Interviewer: The target is an anti-sigma factor antagonist from Micromonospora: MIPIPTWQHHVRVEHDRSVLTLSGEIDVNAAARLLDLLTATINTAELVEVDVHAVEFIDSTVISALITARNTATAVGRRLVLVNATGRVRRILQITGVLDSLLPGSS

The starting antibody Fv, numbered sequentially along each chain, is: VH: QVQLVQSGAEVKKPGSSVKVSCKASGGTFNDYVIHWVRQAPGQGLEWIGRIFPILGVTNYNQKFKGRATITADKSTSTAYMELSSLRSEDTAVYYCARVDWSSAKYLDYWGQGTLVTVSS VL: QIQLTQSPSSLSASVGDRVTITCSASSSIEYLYWYQQKPGKAPKAWIYYASKLASGVPSRFSGSGSGTDYTLTISSLQPEDFATYYCQQSDSTSLTFGGGTKVEIK

The two are predicted to dock like this:
């Protein structure tokens, strides 16, 4: 049996932003691929919105990938922000103290 | 069982610094977010800040920014809080407490507290 | 930074009384917690997410509220409920405690 992927992504490039939509359960096995994806998406627009409304699980390696990508965007004068964090994902990001640094409007 | 054991009581002069340690045992330190909370004699609880040791992410109460420094050493499962430029109103019991970030519930284990007395 | 105001600051009540403690936030909050602290001891988690009891908390305790206004209720006060109760909220960058409510048994 071929394993079913635990997570998926979709990129929509708009005039002034790119929207990267993530879904499913994202953990350590996905962290390197996720970081590559985030980094590549930064090159497509001045603003990248990472939409996590359909993400069911993240761990500390995924949080690290998000922070690394946000810092990479900032370093090249661009923005990467998290949108639609709810439920368990939002609580994890809040408890670990990283949520505000990833939200739109942080300055 | 999870335990947080803090360093012993300290007596300090105004203008000096104090560094309190908090050693965790009985659990997985990688799952912890460590908070520091103080309580002056007869007063309520006051949050100082927190650290997520895996990533070194810290957040501070604005009141203590510039004076408080929270660090962690993952190899020894120990968190530290240093408070500089001490004043008499910093006299308090200092607690460390943890939340298991993967459960995302509440501060379920607290250290025994460390009395820091600031007097001239 | 969100401010939490507890009321009353202290109260005295008899065994068996219904006791209600309030916590008001300066702006809407998402997660409210209650802690019990006895003299000389560290606080203990008591109620989380406004209404859920922490492990080992007797069923005579309950919590309610949303937005800016929250309550902790003891349906029938017992001698072991003598303590100070603190509400607490957290946001993405900070954590705030209320001023506390001291409950004394007559």
């Amino acid at each position: 049996m071929i394993p079913i992927p635990t997570w998926q992504h979709h990129v929509r490039v708009e005039h002034d932003r790119s929207v990267l939509t993530l879904s499913g359960e994202i953990d350590v096995n996905a962290a390197a691929r996720l970081l590559d994806l985030l980094t590549a998406t930064i090159n497509t627009a001045e603003l990248v919105e990472v939409d996590v409304h359909a993400v069911e699980f993240i761990d500390s390696t995924v949080i690290s990938a998000l922070i690394t990508a946000r810092n990479t965007a900032t370093a090249v004068g661009r923005r990467l922000v998290l949108v639609n964090a709810t439920g368990r994902v939002r609580r994890i990001l809040q408890i670990t103290g990283v949520l505000d640094s990833l939200l739109p409007g942080s300055s | 069982q999870v335990q947080l054991v803090q360093s012993g009581a300290e007596v300090k002069k105004p203008g000096s610094s104090v560094k309190v340690s908090c050693k965790a045992s009985g659990g997985t330190f990688n799952d912890y977010v460590i908070h520091w909370v103080r309580q002056a004699p007869g007063q309520g609880l006051e949050w100082i800040g927190r650290i997520f040791p895996i990533l070194g992410v810290t957040n501070y109460n604005q009141k203590f920014k510039g004076r408080a420094t929270i660090t962690a050493d993952k190899s020894t499962s120990t968190a530290y809080m240093e408070l500089s430029s001490l004043r008499s109103e910093d006299t308090a019991v200092y607690y460390c407490a943890r939340v298991d970030w993967s459960s995302a519930k509440y501060l379920d284990y607290w250290g025994q507290g460390t009395l820091v007395t600031v007097s001239s | 930074q969100i401010q939490l105001t507890q009321s009353p600051s202290s109260l005295s009540a008899s065994v068996g009384d219904r006791v209600t403690i309030t916590c008001s936030a300066s702006s809407s909050i998402e997660y409210l917690y209650w802690y019990q602290q006895k003299p000389g001891k560290a606080p203990k988690a008591w109620i989380y997410y406004a209404s859920k009891l922490a492990s080992g908390v007797p069923s005579r305790f309950s919590g309610s509220g949303s937005g800016t206004d929250y309550t902790l209720t003891i349906s029938s006060l017992q001698p072991e409920d003598f303590a100070t109760y603190y509400c607490q909220q957290s946001d993405s960058t900070s954590l705030t405690f209320g001023g506390g409510t001291k409950v004394e048994i007559k």

Designer: All structures and effects on binding are a model's predictions, presumably reasonable guesses but not measurements.

Interviewer: What happens with heavy-chain I54L and K105D?

Designer: I54 only grazes target S60, and K105 has no stable partner. The pair is predicted to improve binding and becomes the running best. L54 rests against S60, while D105 meets target I95 and forms a salt bridge with target R91. An acid probably suits that arginine better than a lysine does, though either substitution could be responsible.

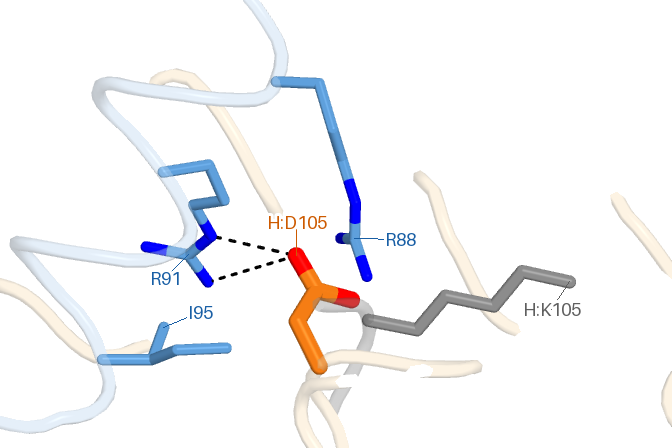
Heavy-chain K105D beside target R88, R91 and I95, with the old side chain gray, the new one orange and target residues blue. In every panel, a dashed line is a polar contact in that particular model; the text follows the consensus of the predictions, so the two can differ.

Interviewer: And heavy-chain W101I?

Designer: The tryptophan covers target D59, S60, I63, I92, I95 and T96. Isoleucine is predicted to improve binding, so it is carried forward. It keeps S60, I92, I95 and T96 and adds a backbone hydrogen bond to target R88, while heavy-chain D31 bonds to S60. A smaller hydrophobic residue may let the loop settle better.

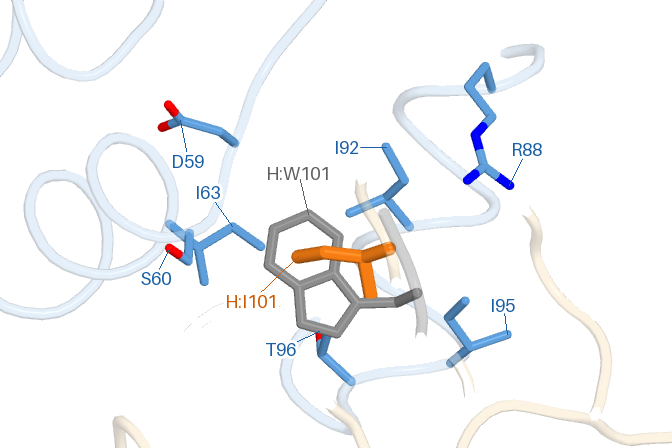
Heavy-chain W101I among target S60, R88, I92, I95 and T96.

Interviewer: What about heavy-chain I101V with light-chain Y31R and Y33F?

Designer: I101 holds that patch, while Y31 leans on target R91 and Y33 hydrogen-bonds to it. This variant is predicted to impair binding greatly. V101 reaches only target I95 and T96, and both light-chain F33 and S90 lack the earlier bonds to R91. Those losses probably outweigh a new bond from light-chain R31 to target Q94.

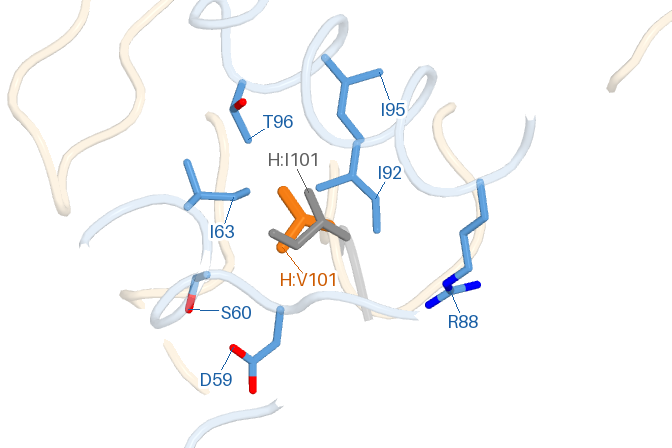
Heavy-chain I101V among target S60, I92, I95 and T96.

Interviewer: How does heavy-chain D31N fare?

Designer: D31 hydrogen-bonds to target S60. Predicted binding is about the same, and the running best stands. N31 bonds to both the side chain and backbone of S60, but the extra contact brings no evident benefit.

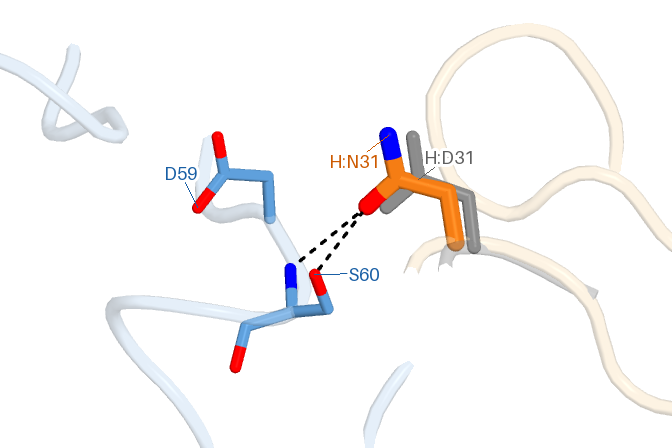
Heavy-chain D31N beside target D59 and S60.

Interviewer: Suppose heavy-chain D31N comes with heavy-chain R50F and light-chain Y49D?

Designer: D31 has its bond to target S60, R50 lies against target I95, and Y49 brushes target R88. Together the substitutions are predicted to improve binding, and all three join the running best. F50 lies over target T96 and G97, N31 bonds to S60 again, and D49 has no steady contact. The ring may suit that uncharged surface better than arginine, but its effect is not isolated.

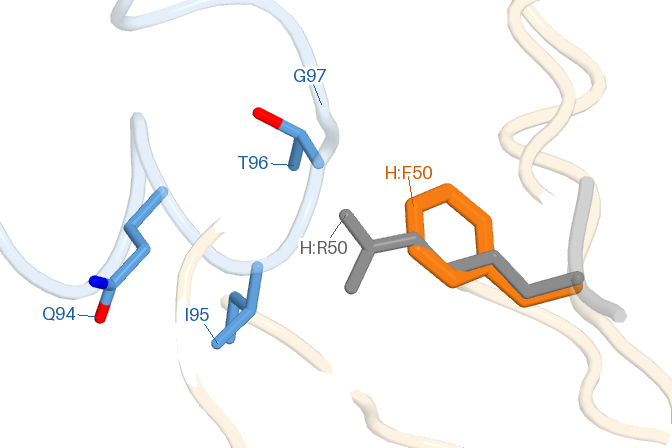
Heavy-chain R50F beside target I95, T96 and G97.

Interviewer: What do heavy-chain V33K and light-chain Y31D do?

Designer: V33 touches target T96, and Y31 touches target R91. The pair is predicted to impair binding severely. No reliable pose emerges, so I can only infer that lysine fits poorly in valine's small space, or that the tyrosine ring is missed.

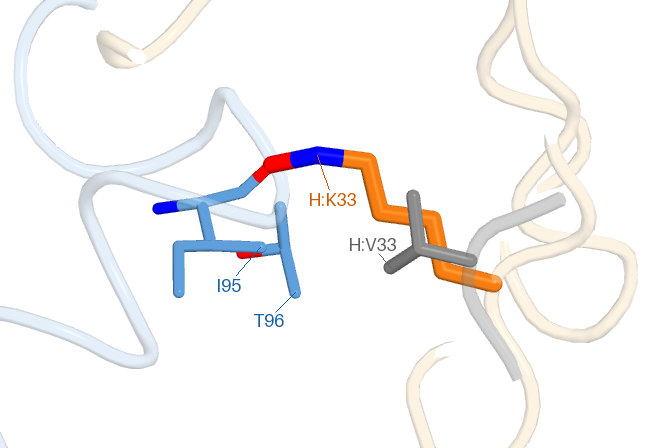
Heavy-chain V33K beside target I95 and T96.

Interviewer: And heavy-chain V57I and I101P with light-chain S90R?

Designer: V57 meets target G97, I101 holds its patch and the backbone bond to target R88, and S90 hydrogen-bonds to target R91. These are predicted to impair binding sharply, leaving the pose uncertain. Proline lacks a backbone NH and may distort the loop, while the new arginine could repel R91.

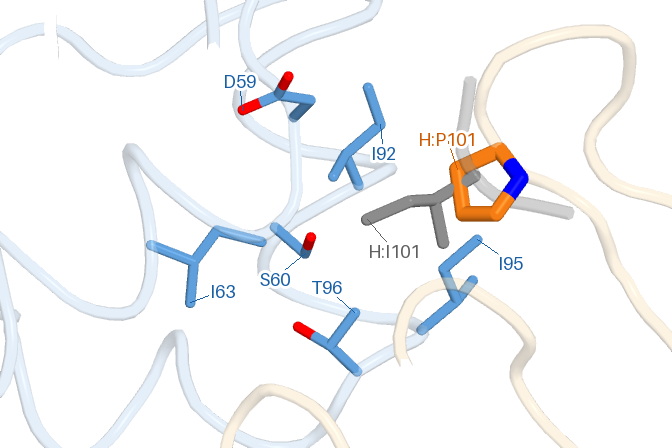
Heavy-chain I101P, overlaid on the running best's pose, near target I92, I95 and T96.

Interviewer: What about heavy-chain L54P?

Designer: L54 rests on target S60. Predicted binding hardly moves, and leucine stays. Proline only skims target S60 and S64, suggesting that close packing here is dispensable.

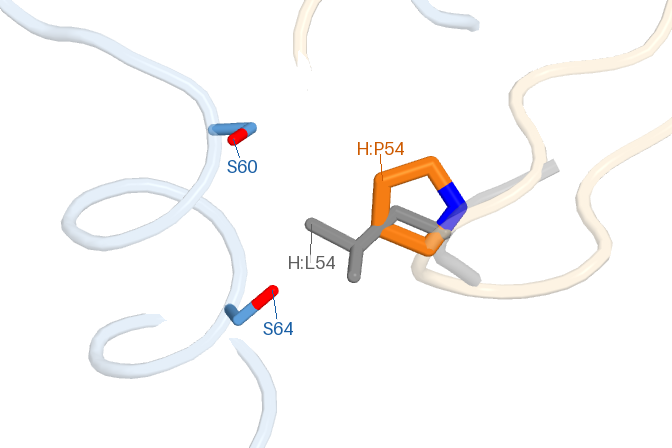
Heavy-chain L54P beside target S60 and S64.

Interviewer: How does heavy-chain I101L compare?

Designer: I101 contacts target D59, S60, I92, I95 and T96 and bonds to R88. Leucine is predicted to leave binding much as it is, so isoleucine remains. L101 keeps I95, T96 and the backbone bond to R88, which may be the essential part.

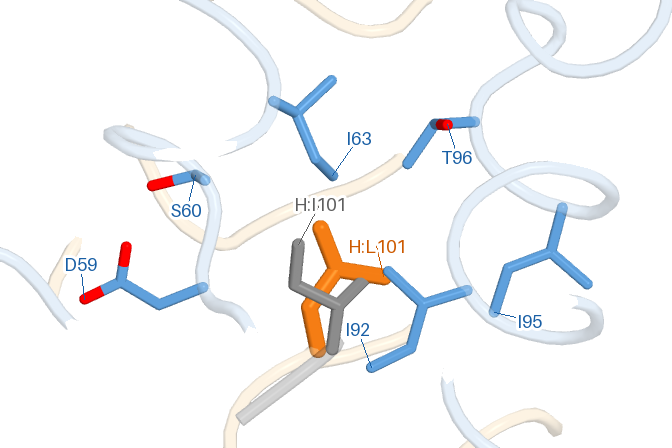
Heavy-chain I101L among target S60, I92, I95 and T96.

Interviewer: What follows from heavy-chain F52Y and D105S?

Designer: F52 sits on target T96, and D105 pairs with target R91. The variant is predicted to impair binding. Y52 keeps T96, reaches target I63 and hydrogen-bonds to target S60, but S105 cannot form the salt bridge, a plausible cause.

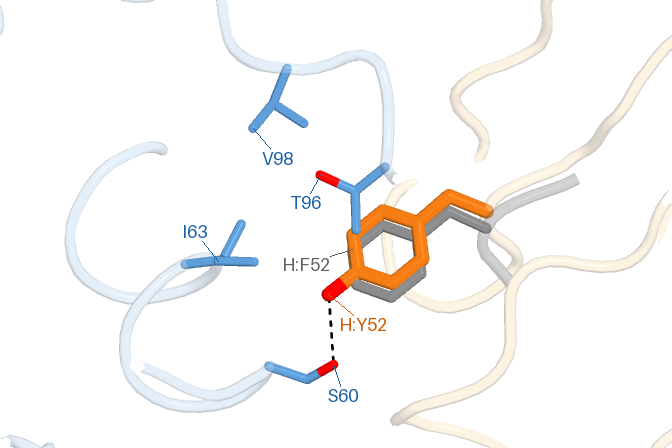
Heavy-chain F52Y beside target S60, I63 and T96.

Interviewer: And heavy-chain F52W with L54I?

Designer: F52 contacts target T96, and L54 contacts target S60. This pair is predicted to impair binding greatly. I54 still meets S60, and W52 spreads across target S60, I63, T96 and V98, but heavy-chain N30 and N31 lose backbone-mediated bonds with S60. The bulkier ring may displace its neighbours.

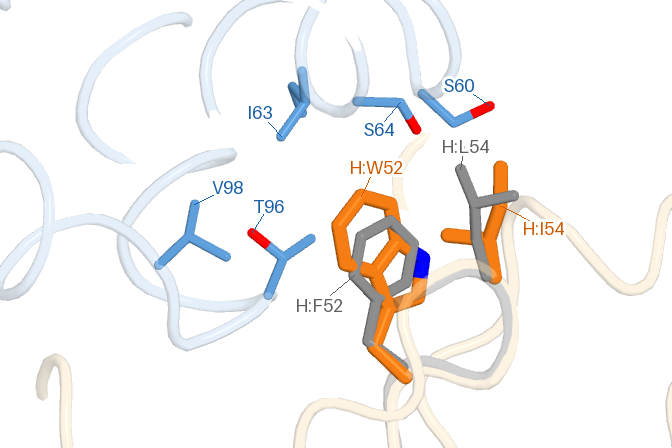
Heavy-chain F52W and L54I beside target S60, I63, T96 and V98.

Interviewer: What about heavy-chain F50Y, F52N and D105W?

Designer: Both phenylalanines touch target T96, F50 also covers target G97, and D105 bridges to target R91. The combination is predicted to impair binding badly. Y50 and N52 make only glancing contact. W105 lies against target R88, R91, I92 and I95, but the salt bridge and heavy-chain I101's bond to R88 disappear. Added bulk apparently cannot make up for these losses.

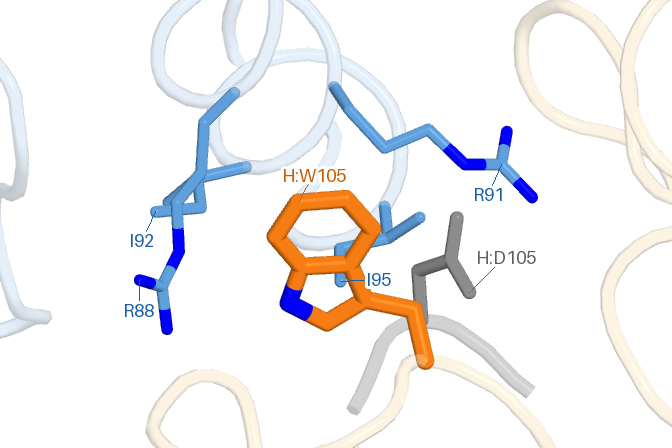
Heavy-chain D105W among target R88, R91, I92 and I95.

Interviewer: Suppose heavy-chain F52N comes with D105E?

Designer: The old partners are again target T96 and R91, respectively. These substitutions are predicted to impair binding. E105 preserves the salt bridge, but N52 scarcely reaches T96, and hydrogen bonds to target S60, R88 and R91 are lost elsewhere. The missing ring or the longer acid could be shifting the fit.

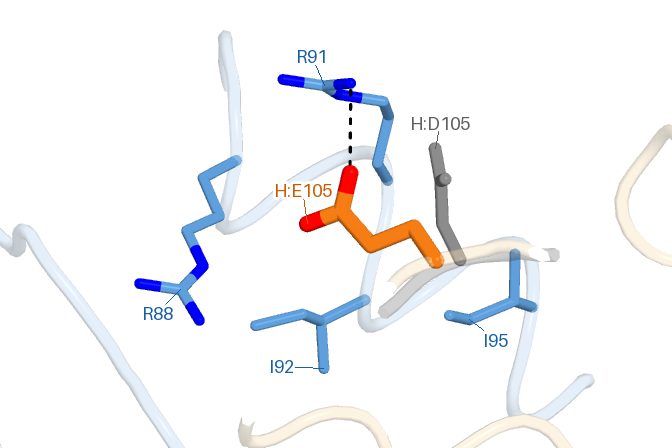
Heavy-chain D105E beside target R88, R91 and I95.

Interviewer: How about heavy-chain L55N and S103I with light-chain D91N?

Designer: L55 presses on target I67, while S103 and D91 only brush target R88 and Q94, respectively. The trio is predicted to impair binding. All three new residues make faint contact at most, so losing leucine's hydrophobic contact is the likeliest explanation.

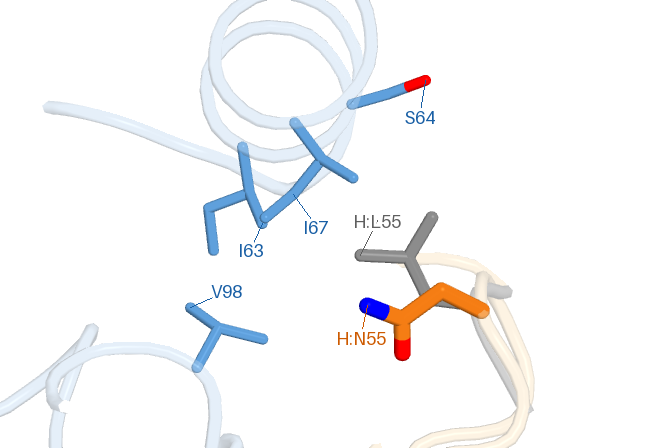
Heavy-chain L55N near target I63, I67 and V98.

Interviewer: And heavy-chain S102E and S103Q with light-chain Y31A?

Designer: Both serines graze target R88, S102 also grazes target F57, and Y31 leans on target R91. Binding is predicted to be roughly unchanged, so none is kept. E102 gains packing against F57 and a backbone bond to R88, but approaches the like charge of target D59. Q103 and A31 have no lasting contacts. Gains and losses may cancel.

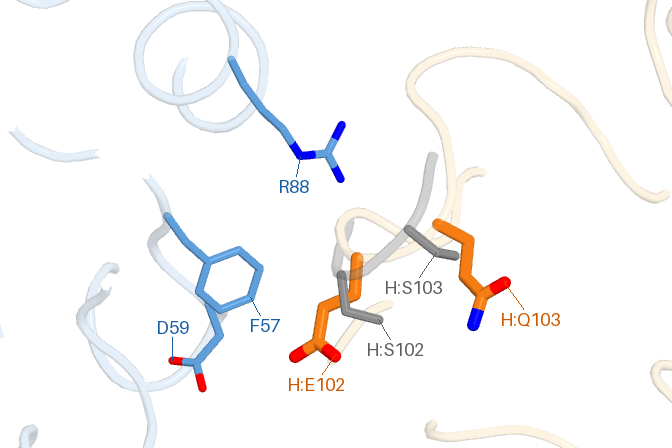
Heavy-chain S102E and S103Q beside target F57, D59 and R88.

Interviewer: What happens with heavy-chain F52N and I101K?

Designer: F52 touches target T96, and I101 occupies the patch around target I92 and I95. Replacing both is predicted to impair binding severely, with no trustworthy pose. The variant presumably suffers from losing a ring and placing a positive charge against hydrophobic residues near target R88.

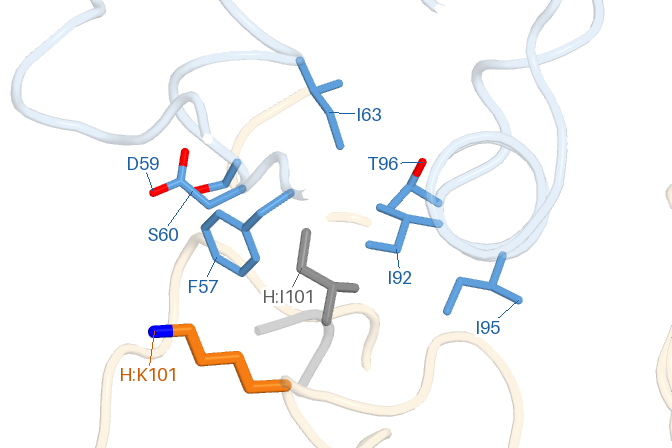
Heavy-chain I101K, overlaid on the running best's pose, near target I92, I95 and T96.

Interviewer: What does heavy-chain A104V do?

Designer: A104 lightly touches target I95. Predicted binding stays about level, and alanine is retained. Valine merely skirts target R88 and I92, probably too loosely to matter.

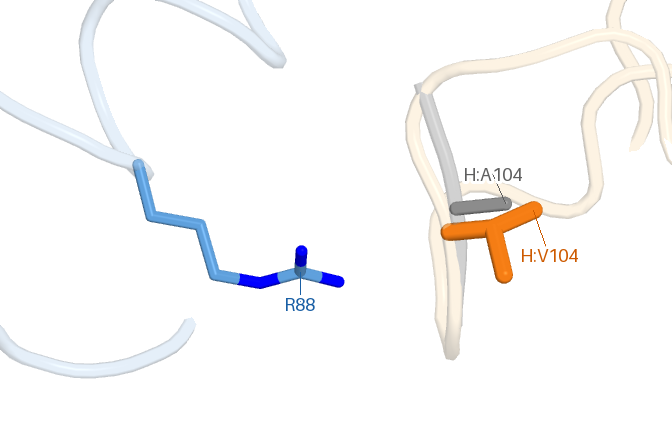
Heavy-chain A104V beside target R88.

Interviewer: Which design is best overall?

Designer: It carries heavy-chain D31N, R50F, I54L, W101I and K105D with light-chain Y49D. Together they are predicted to improve binding greatly over the start, with a confidently modelled interface.

Its sequence is: VH: QVQLVQSGAEVKKPGSSVKVSCKASGGTFNNYVIHWVRQAPGQGLEWIGFIFPLLGVTNYNQKFKGRATITADKSTSTAYMELSSLRSEDTAVYYCARVDISSADYLDYWGQGTLVTVSS VL: QIQLTQSPSSLSASVGDRVTITCSASSSIEYLYWYQQKPGKAPKAWIYDASKLASGVPSRFSGSGSGTDYTLTISSLQPEDFATYYCQQSDSTSLTFGGGTKVEIK

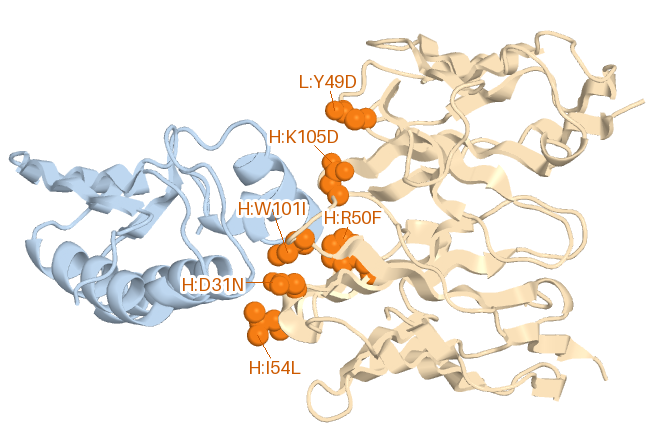
The whole final complex, with the target pale blue, the binder pale orange and side chains that differ from the start as orange spheres.

Interviewer: What does this target want from a binder?

Designer: The predictions favor hydrophobic cover over target I92, I95, T96 and G97, using isoleucine or leucine at heavy-chain 101, with its backbone bond to target R88, and phenylalanines at heavy-chain 50 and 52. They also favor a small heavy-chain V33 beside T96 and heavy-chain L55 against target I67. Around target R91, they favor an acid at heavy-chain 105 and hydrogen bonds from light-chain Y33 and S90. Apart from position 101, these preferences rest on combined substitutions.

The predictions argue against positive charge at heavy-chain 33 or 101 or light-chain 90, proline at heavy-chain 101, and larger or more polar residues at heavy-chain 52. Heavy-chain 31, 54 and 104 look more tolerant, and extra contacts alone do not reliably improve predicted binding.